# Shaping a minibinder for SYO3AOP1_0546

The target is SYO3AOP1_0546, a UPF0102 protein from Hydrogenothermaceae. Its binding site spans several strands, the neighboring loops and part of a helix.

Target sequence: MDKTQKGKFFEDKAVRYLESIGYKVLHKNYRSKYGEIDIIAETDNVIVFVEVKGRFTENFGSGEESITKKKIDKIVKTALQFIEENNLQGKDFRFDVVALKGNQIFHLENAFSLE

Starting minibinder, 94 residues: SRLERAIRFLARFMNGGMKDIREKVASIKESDLKVLKEVADDFGPLQEVIGFQPFSPEAKEQFDEQFDKAFEAFLKVARKYLTDEEIEKYFANQ

Modelled complex:
């Protein structure tokens, strides 16, 4: 399974998980000139921008590779473009991460915030 | 980080990579090894999110709660085979 197929596999699994807990998925793989957001969903009138991080069951990594501040900035800029294009400025929003390894899921709500 | 130290300690404990515990690892009950494998599985997704630090206060609480739960399960097993002094030594000295 190549990297693109692995990314889609984890994204599809994350979508199913989010739907199972009552989120409504609005978009997948939303792109802007700044970057991409893996999943955009809604729950309880909050727009949720979701980053999916997946790894198969092998290989404890020895160190974190930091998700660079640049990647977070790209996610934020892309989210703000989505909000503007869809006239959602009056809605609350947050950034979540869904991490998957094998069958394990850790859903980190409100992982980071705007400065 | 605490997570990185915990992962290294767990890996060495399960794989017998410490001279002091090599014989003890050979005697670890299968039911305890199953718990250790579950702990390793619980740490995996946590490792994937550390790149999003600094977390919001709410996310930090979520992360710490999940880590503490898994690490306590590890410690319950480790204390069957190691003294508190050995545990502190191996966890602190990474």
């Amino acid at each position: 399974m190549d990297k693109t197929q692995k990314g889609k596999f984890f994204e599809d699994k994350a979508v199913r998980y989010l739907e199972s807990i009552g989120y409504k998925v609005l978009h997948k793989n939303y792109r802007s000139k700044y970057g991409e957001i893996d999943i955009i969903a809604e729950t309880d009138n909050v727009i949720v921008f979701v980053e999916v991080k997946g790894r198969f069951t092998e290989n404890f990594g020895s160190g974190e590779e930091s998700i660079t501040k640049k990647k977070i900035d790209k996610i934020v800029k892309t989210a703000l473009q989505f909000i503007e294009e869809n006239n959602l400025q009056g809605k609350d929003f947050r950034f979540d991460v869904v991490a998957l390894k094998g069958n394990q899921i850790f859903h980190l709500e409100n992982a980071f915030s705007l400065e | 980080s605490r997570l990185e130290r915990a992962i290294r300690f767990l890996a060495r404990f399960m794989n017998g990579g410490m001279k002091d515990i090599r014989e003890k690892v050979a005697s670890i009950k299968e039911s305890d090894l199953k718990v250790l494998k579950e702990v390793a599985d619980d740490f995996g997704p946590l490792q994937e999110v550390i790149g999003f630090q600094p977390f919001s206060p709410e996310a930090k609480e979520q992360f710490d709660e999940q880590f503490d739960k898994a690490f306590e399960a590890f410690l319950k097993v480790a204390r069957k085979y190691l003294t508190d002094e050995e545990i502190e030594k191996y966890f602190a000295n990474q």

All structures and binding changes here are computed predictions, not laboratory observations. Each candidate is built on and compared with the template, the best design so far.

## D41N+F52I+F63Y

Q: What does D41N+F52I+F63Y do in the binder's second and third helices?

A: It is predicted to diminish binding, so the template stays. There, binder Asp41 touches target Gln104, Phe52 nestles among target residues including Ile67, Ile72, Val97 and Phe112, and Phe63 grazes target Phe106 and Leu108. The candidate cannot be placed reliably. Isoleucine may fit the hydrophobic cluster poorly, but its effect is not isolated.

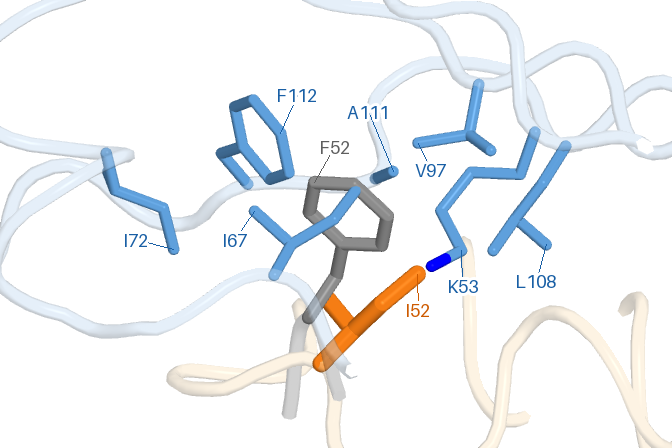
Binder F52I is shown with the old side chain gray, the new one orange, and target residues including Ile67, Ile72, Val97 and Phe112 blue. Each close-up shows one of several predicted models, with close polar atoms joined by dashes; the text follows the consensus of the predictions, so the two can differ.

## E4P+F55I+A59G

Q: How does E4P+F55I+A59G fare, altering the first helix, a loop and the third helix?

A: Predicted affinity decreases. Binder Glu4 has no stable partner in the template, while Phe55 and Ala59 meet target Leu108, with Ala59 also touching Ala111. No dependable complex emerges, though proline and glycine could both unsettle helices.

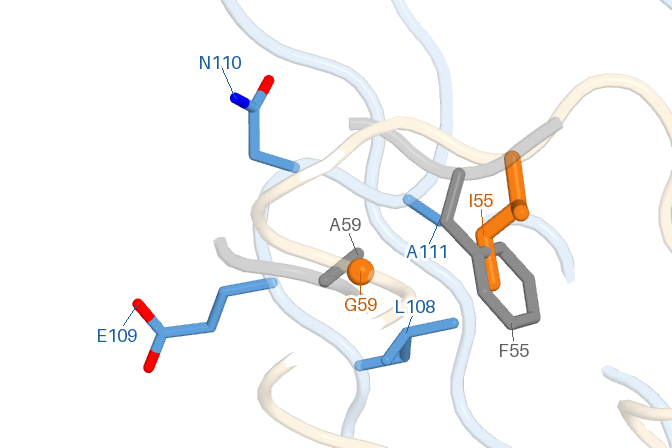
Binder A59G and F55I appear beside target Leu108 through Ala111.

## Q47I+A59V

Q: What if Q47I+A59V puts branched hydrophobic side chains on two helices?

A: Predicted binding is much weaker. Binder Gln47 originally skims the target loop from Gly61 to Gly63, and Ala59 rests against target Leu108 and Ala111. With the new arrangement uncertain, this candidate alone cannot assign the blame.

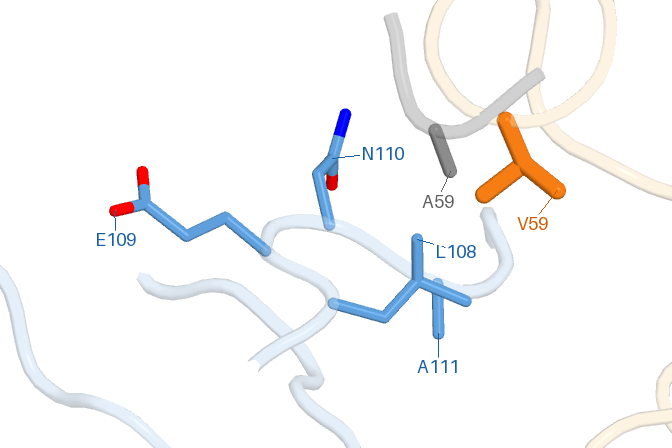
Binder A59V is drawn with target Leu108, Glu109, Asn110 and Ala111.

## Q47E+E48M

Q: Q47E+E48M shifts a negative charge along the second helix and adds methionine. What follows?

A: Predicted affinity increases, and this becomes the template. Where glutamine only brushes the loop, binder Glu47 hydrogen-bonds to target Ser62 and the Gly63 backbone. Binder position 48 gives up its salt bridge to target Arg55, but Met48 lies against Lys53, Gly54, Arg55, Leu100 and Lys101.

Lysine and arginine have hydrocarbon stems beneath their charged tips, which may explain why a flexible, nonpolar side chain suits this basic patch. Either substitution, or both, could supply the gain.

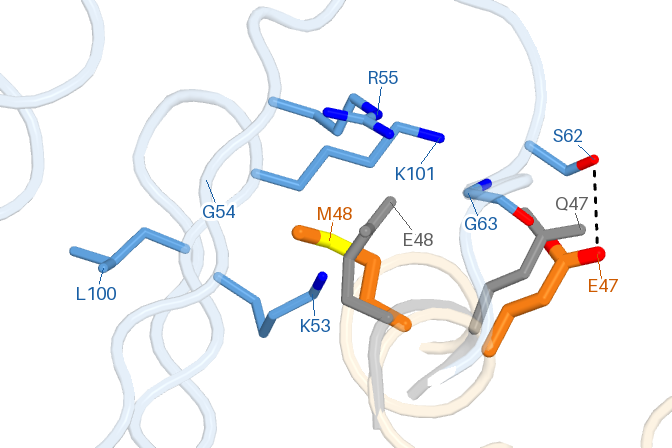
Binder E48M and Q47E are shown among target residues including Lys53, Arg55, Ser62, Gly63 and Lys101.

## G44Y+S56L+Q62H

Q: How does the new template respond to G44Y+S56L+Q62H?

A: The candidate comes out far behind in the prediction, with no trustworthy placement. In the template, binder Gly44 grazes target Lys101, loop residue Ser56 hydrogen-bonds to the backbone of target Asn110 and Ala111, and Gln62 bonds to that of Glu109. Crowding by tyrosine or disrupted hydrogen bonding could be responsible.

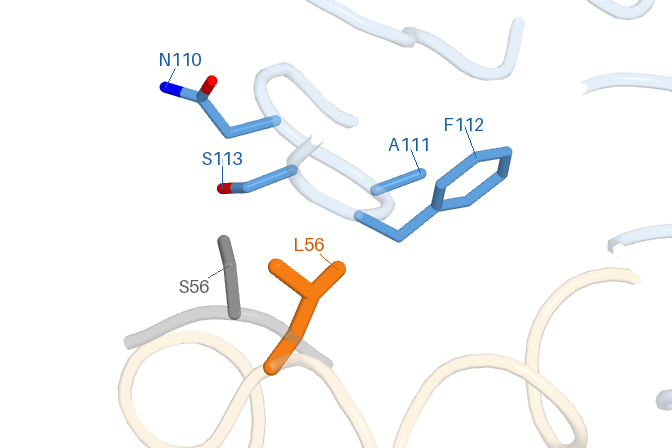
Binder S56L appears near target Asn110 through Ser113.

## A59V

Q: What does A59V do on its own?

A: It is predicted to diminish binding sharply. The methyl group of binder Ala59 sits against target Leu108 and Ala111, and valine yields no credible complex. Its two extra carbons probably do not fit, and it also favors helices less. This substitution could be enough to explain the earlier Q47I+A59V result.

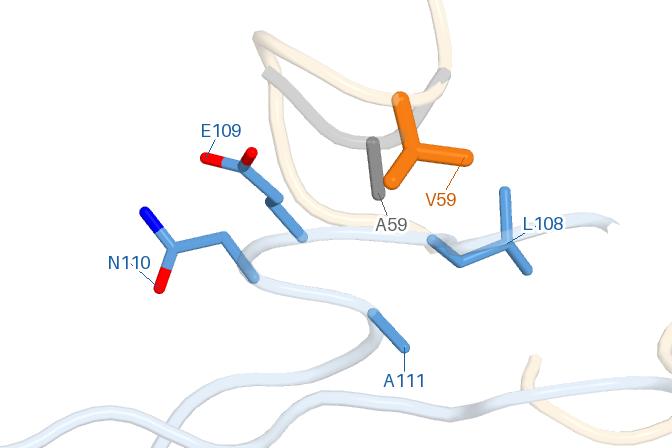
Binder A59V is viewed against target Leu108 through Ala111.

## E47L+V49N+G51A

Q: What happens when E47L+V49N+G51A rearranges polarity along the second helix?

A: Predicted affinity decreases greatly. Leucine cannot make the side-chain hydrogen bonds of binder Glu47 to target Ser62 and Gly63. Asparagine puts a polar group where Val49 meets target Phe106 and Leu108, and alanine adds bulk where Gly51 skims target Ser66 and Ile67. Any of these might hurt, but the bound geometry is unresolved.

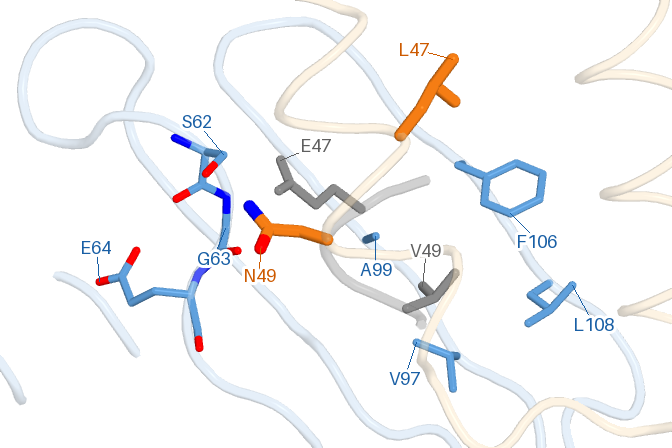
Binder V49N and E47L are overlaid on the earlier design's pose, near target residues including Ser62, Gly63, Phe106 and Leu108.

## G51S+S56Y+Q62Y

Q: Where does G51S+S56Y+Q62Y lead, with three larger side chains?

A: It is predicted to be very damaging, and no clear binding mode appears. Binder Gly51 lies by target Ser66 and Ile67, while Ser56 and Gln62 bond to the target backbone between Glu109 and Ala111. Tyrosine also offers a hydrogen-bonding group, but plausibly holds it too far out.

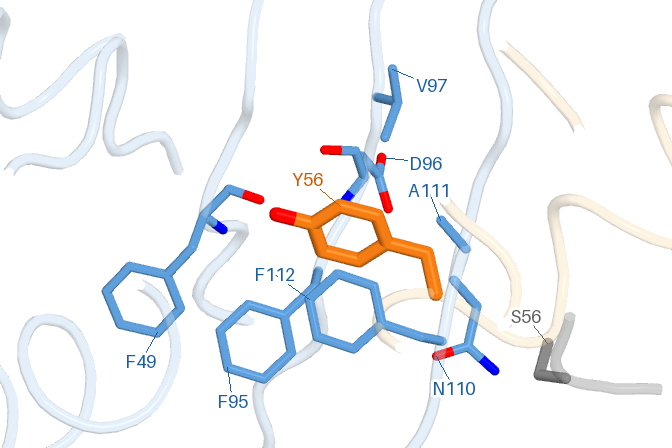
Binder S56Y is superimposed on the earlier design's pose, with target residues including Phe95, Asn110, Ala111 and Phe112.

## P54V+A59V

Q: What comes of P54V+A59V, which adds valines to the loop and third helix?

A: Predicted binding is far weaker, without a convincing complex. Binder Pro54 only brushes target Ala111, whereas Ala59 sits against both Ala111 and Leu108. A59V alone already brings a large loss, so we learn only that P54V does not rescue it.

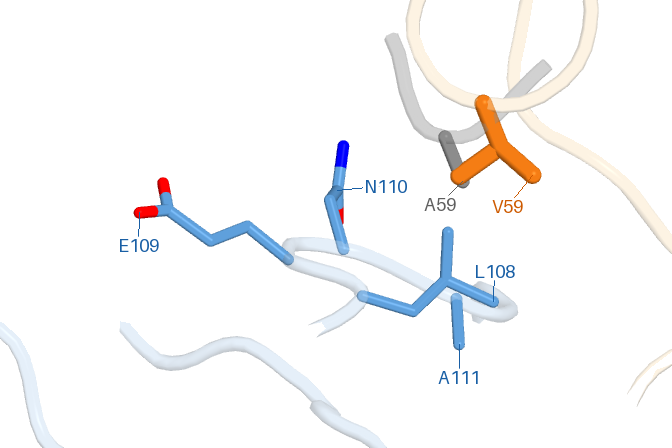
Binder A59V is pictured alongside target Leu108 through Ala111.

## V49F+G51N+Q62P

Q: How do the second and third helices take V49F+G51N+Q62P?

A: The candidate falls far behind in the prediction and cannot be positioned with confidence. Larger side chains may crowd target Phe106 and Leu108 beside binder Val49, or target Ser66 and Ile67 beside Gly51. Proline removes the Gln62 amide that reaches the target Glu109 backbone and may kink the helix.

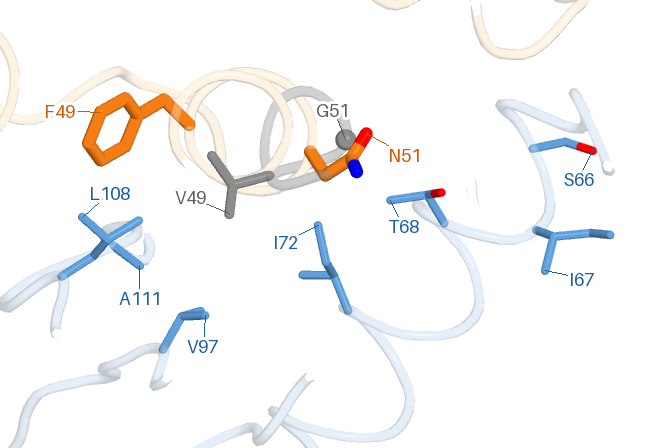
Binder G51N and V49F appear with target residues including Ser66, Ile67, Val97 and Leu108.

## P45A+F52L+Q66E

Q: What does P45A+F52L+Q66E do to those same helices?

A: It is predicted to boost binding greatly and becomes the template. Binder Pro45 contacts target Lys101, Gln104 and Phe106, whereas Ala45 meets Ala99. Leu52 keeps target Ile67, Ile72 and Phe112 but loses Glu51 and Val97. Position 66 stays against target Phe106.

Elsewhere, binder Asp41 gains a hydrogen bond to target Thr57 and contact with Lys101, and Asp42 reaches target Gln104. Binder Met48, Phe55 and Ser56 lose their respective links to target Leu100, Leu108 and the Asn110 backbone. Removing a helical proline and trimming an aromatic side chain may let the helix settle differently.

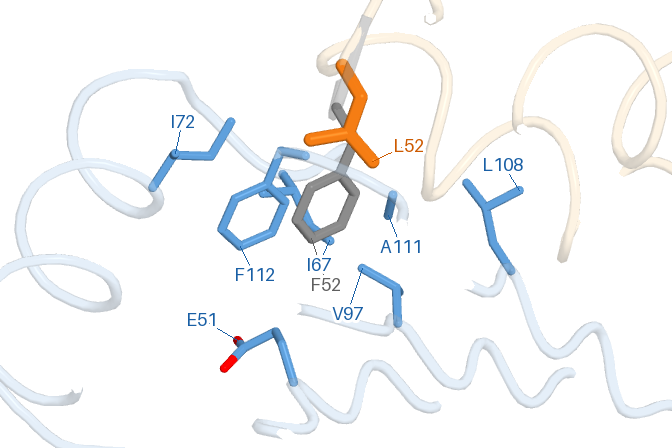
Binder F52L is shown amid target residues including Ile67, Ile72, Val97 and Phe112.

## E66Q

Q: What if E66Q restores the third helix's original glutamine?

A: Predicted binding is stronger, and the substitution is carried forward. Both side chains touch target Phe106, so contacts alone do not explain the difference. A neutral amide may sit more comfortably against the ring than a carboxylate. The preceding gain therefore appears to come from P45A, F52L or both.

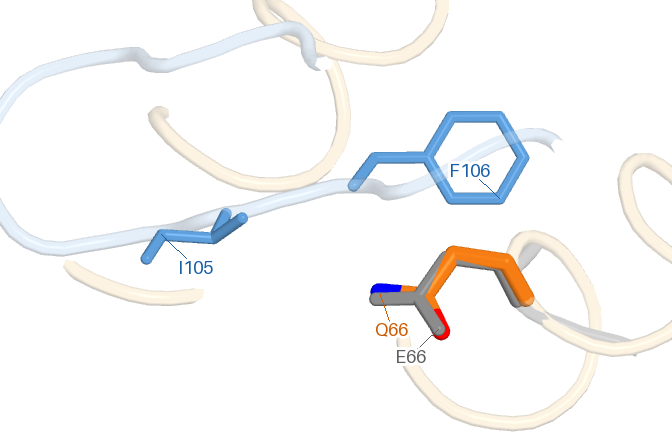
Binder E66Q is drawn beside target Ile105 and Phe106.

## L46A+F55V+Q62I

Q: How does L46A+F55V+Q62I compare, shrinking two hydrophobic residues and replacing an amide?

A: Predicted affinity decreases steeply, leaving the bound arrangement uncertain. In the template, binder Leu46 leans on target Phe106, Phe55 grazes target Leu108, and Gln62 contacts target Leu108 and Glu109, bonding to the latter's backbone. Reduced hydrophobic coverage and a missing hydrogen bond are plausible causes.

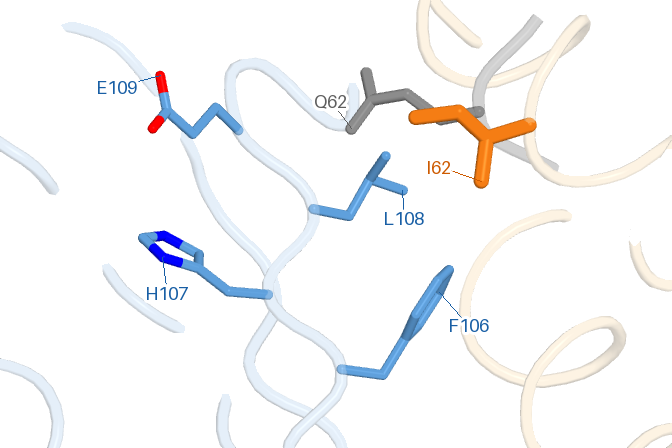
Binder Q62I appears next to target Phe106 through Glu109.

## I7L

Q: What is the effect of I7L, an exchange of isomers in the first helix?

A: It is predicted to be tolerated, with essentially no change, and the template stays. Binder Ile7 brushes target Phe60, while Leu7 has no lasting contact. Binder Leu10 and Ala11 also lose Phe60, as Leu52 gains target Ala111, perhaps in compensation.

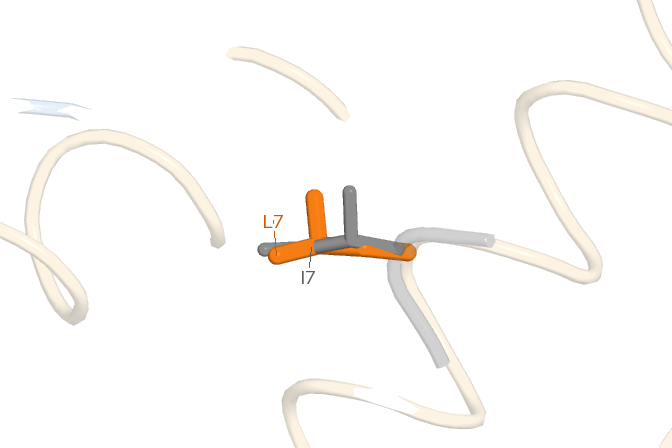
Binder I7L is shown with no target residue near enough to draw.

## I7L+E38I

Q: And what of I7L+E38I, which also removes a charge from the second helix?

A: Predicted binding is about the same, so neither substitution is kept. Binder Leu7 now rests on target Phe60 and Ile38 on target Gln104, where their predecessors make only glancing contact. Added contact need not raise predicted affinity.

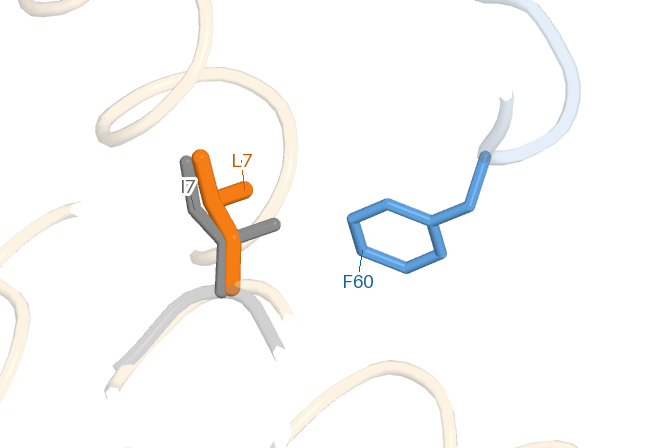
Binder I7L is pictured with target Phe60.

## Q66V

Q: What happens when Q66V makes this third-helix position hydrophobic?

A: It is predicted to be highly damaging. Like glutamine, Val66 touches target Phe106. Binder Phe63 also gains contact with that ring, and Glu47 bonds to the target Glu64 backbone, so the contacts do not explain the loss. Since both glutamine and glutamate fare better, length or helix preference may matter.

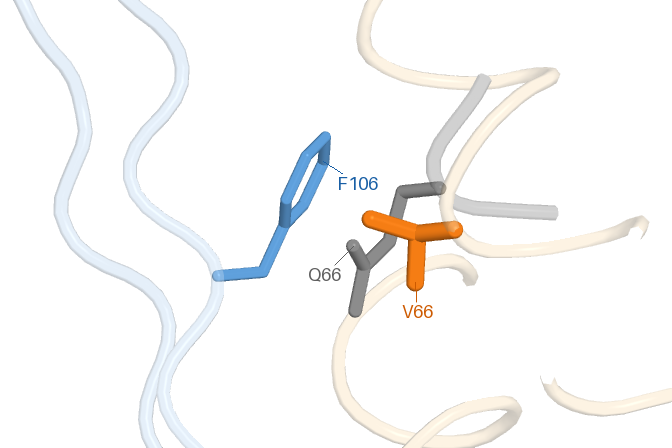
Binder Q66V is displayed against target Phe106.

## The resulting design

The best design is the E66Q candidate, which differs from the start by P45A+Q47E+E48M+F52L. Its predicted binding is far stronger, and its interface is modelled confidently.

Final sequence: SRLERAIRFLARFMNGGMKDIREKVASIKESDLKVLKEVADDFGALEMVIGLQPFSPEAKEQFDEQFDKAFEAFLKVARKYLTDEEIEKYFANQ

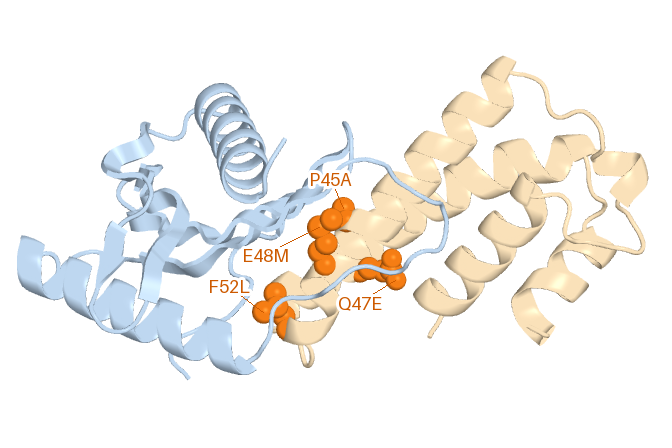
The final complex shows the target in pale blue and the binder in pale orange, with side chains that differ from the start as orange spheres.

## What this target wants

The predictions favor a hydrophobic surface on the binder's second helix: Ala45 on target Ala99, Leu46 and Val49 on Phe106, and Leu52 among Ile67, Ile72 and Phe112. Flexible binder Met48 lies along target Lys53, Arg55 and Lys101, while Leu10, Ala11 and Ala40 cover target Phe60.

Polar binder residues add hydrogen bonds: Asp41 to target Thr57, Asp42 to Gln104, Glu58 to Asn110, and Gln62 to the Glu109 backbone. Binder Glu47 ends up near the like charge of target Glu64, so its own value is uncertain.

The clearest predicted preferences are on the third helix: small alanine at 59 and long, neutral glutamine at 66. Avoid valine at either and negative charge at 66. More tentatively, because the evidence comes from combined substitutions, the predictions disfavor enlarging binder Gly51 or Ser56 and replacing Val49 or Gln62.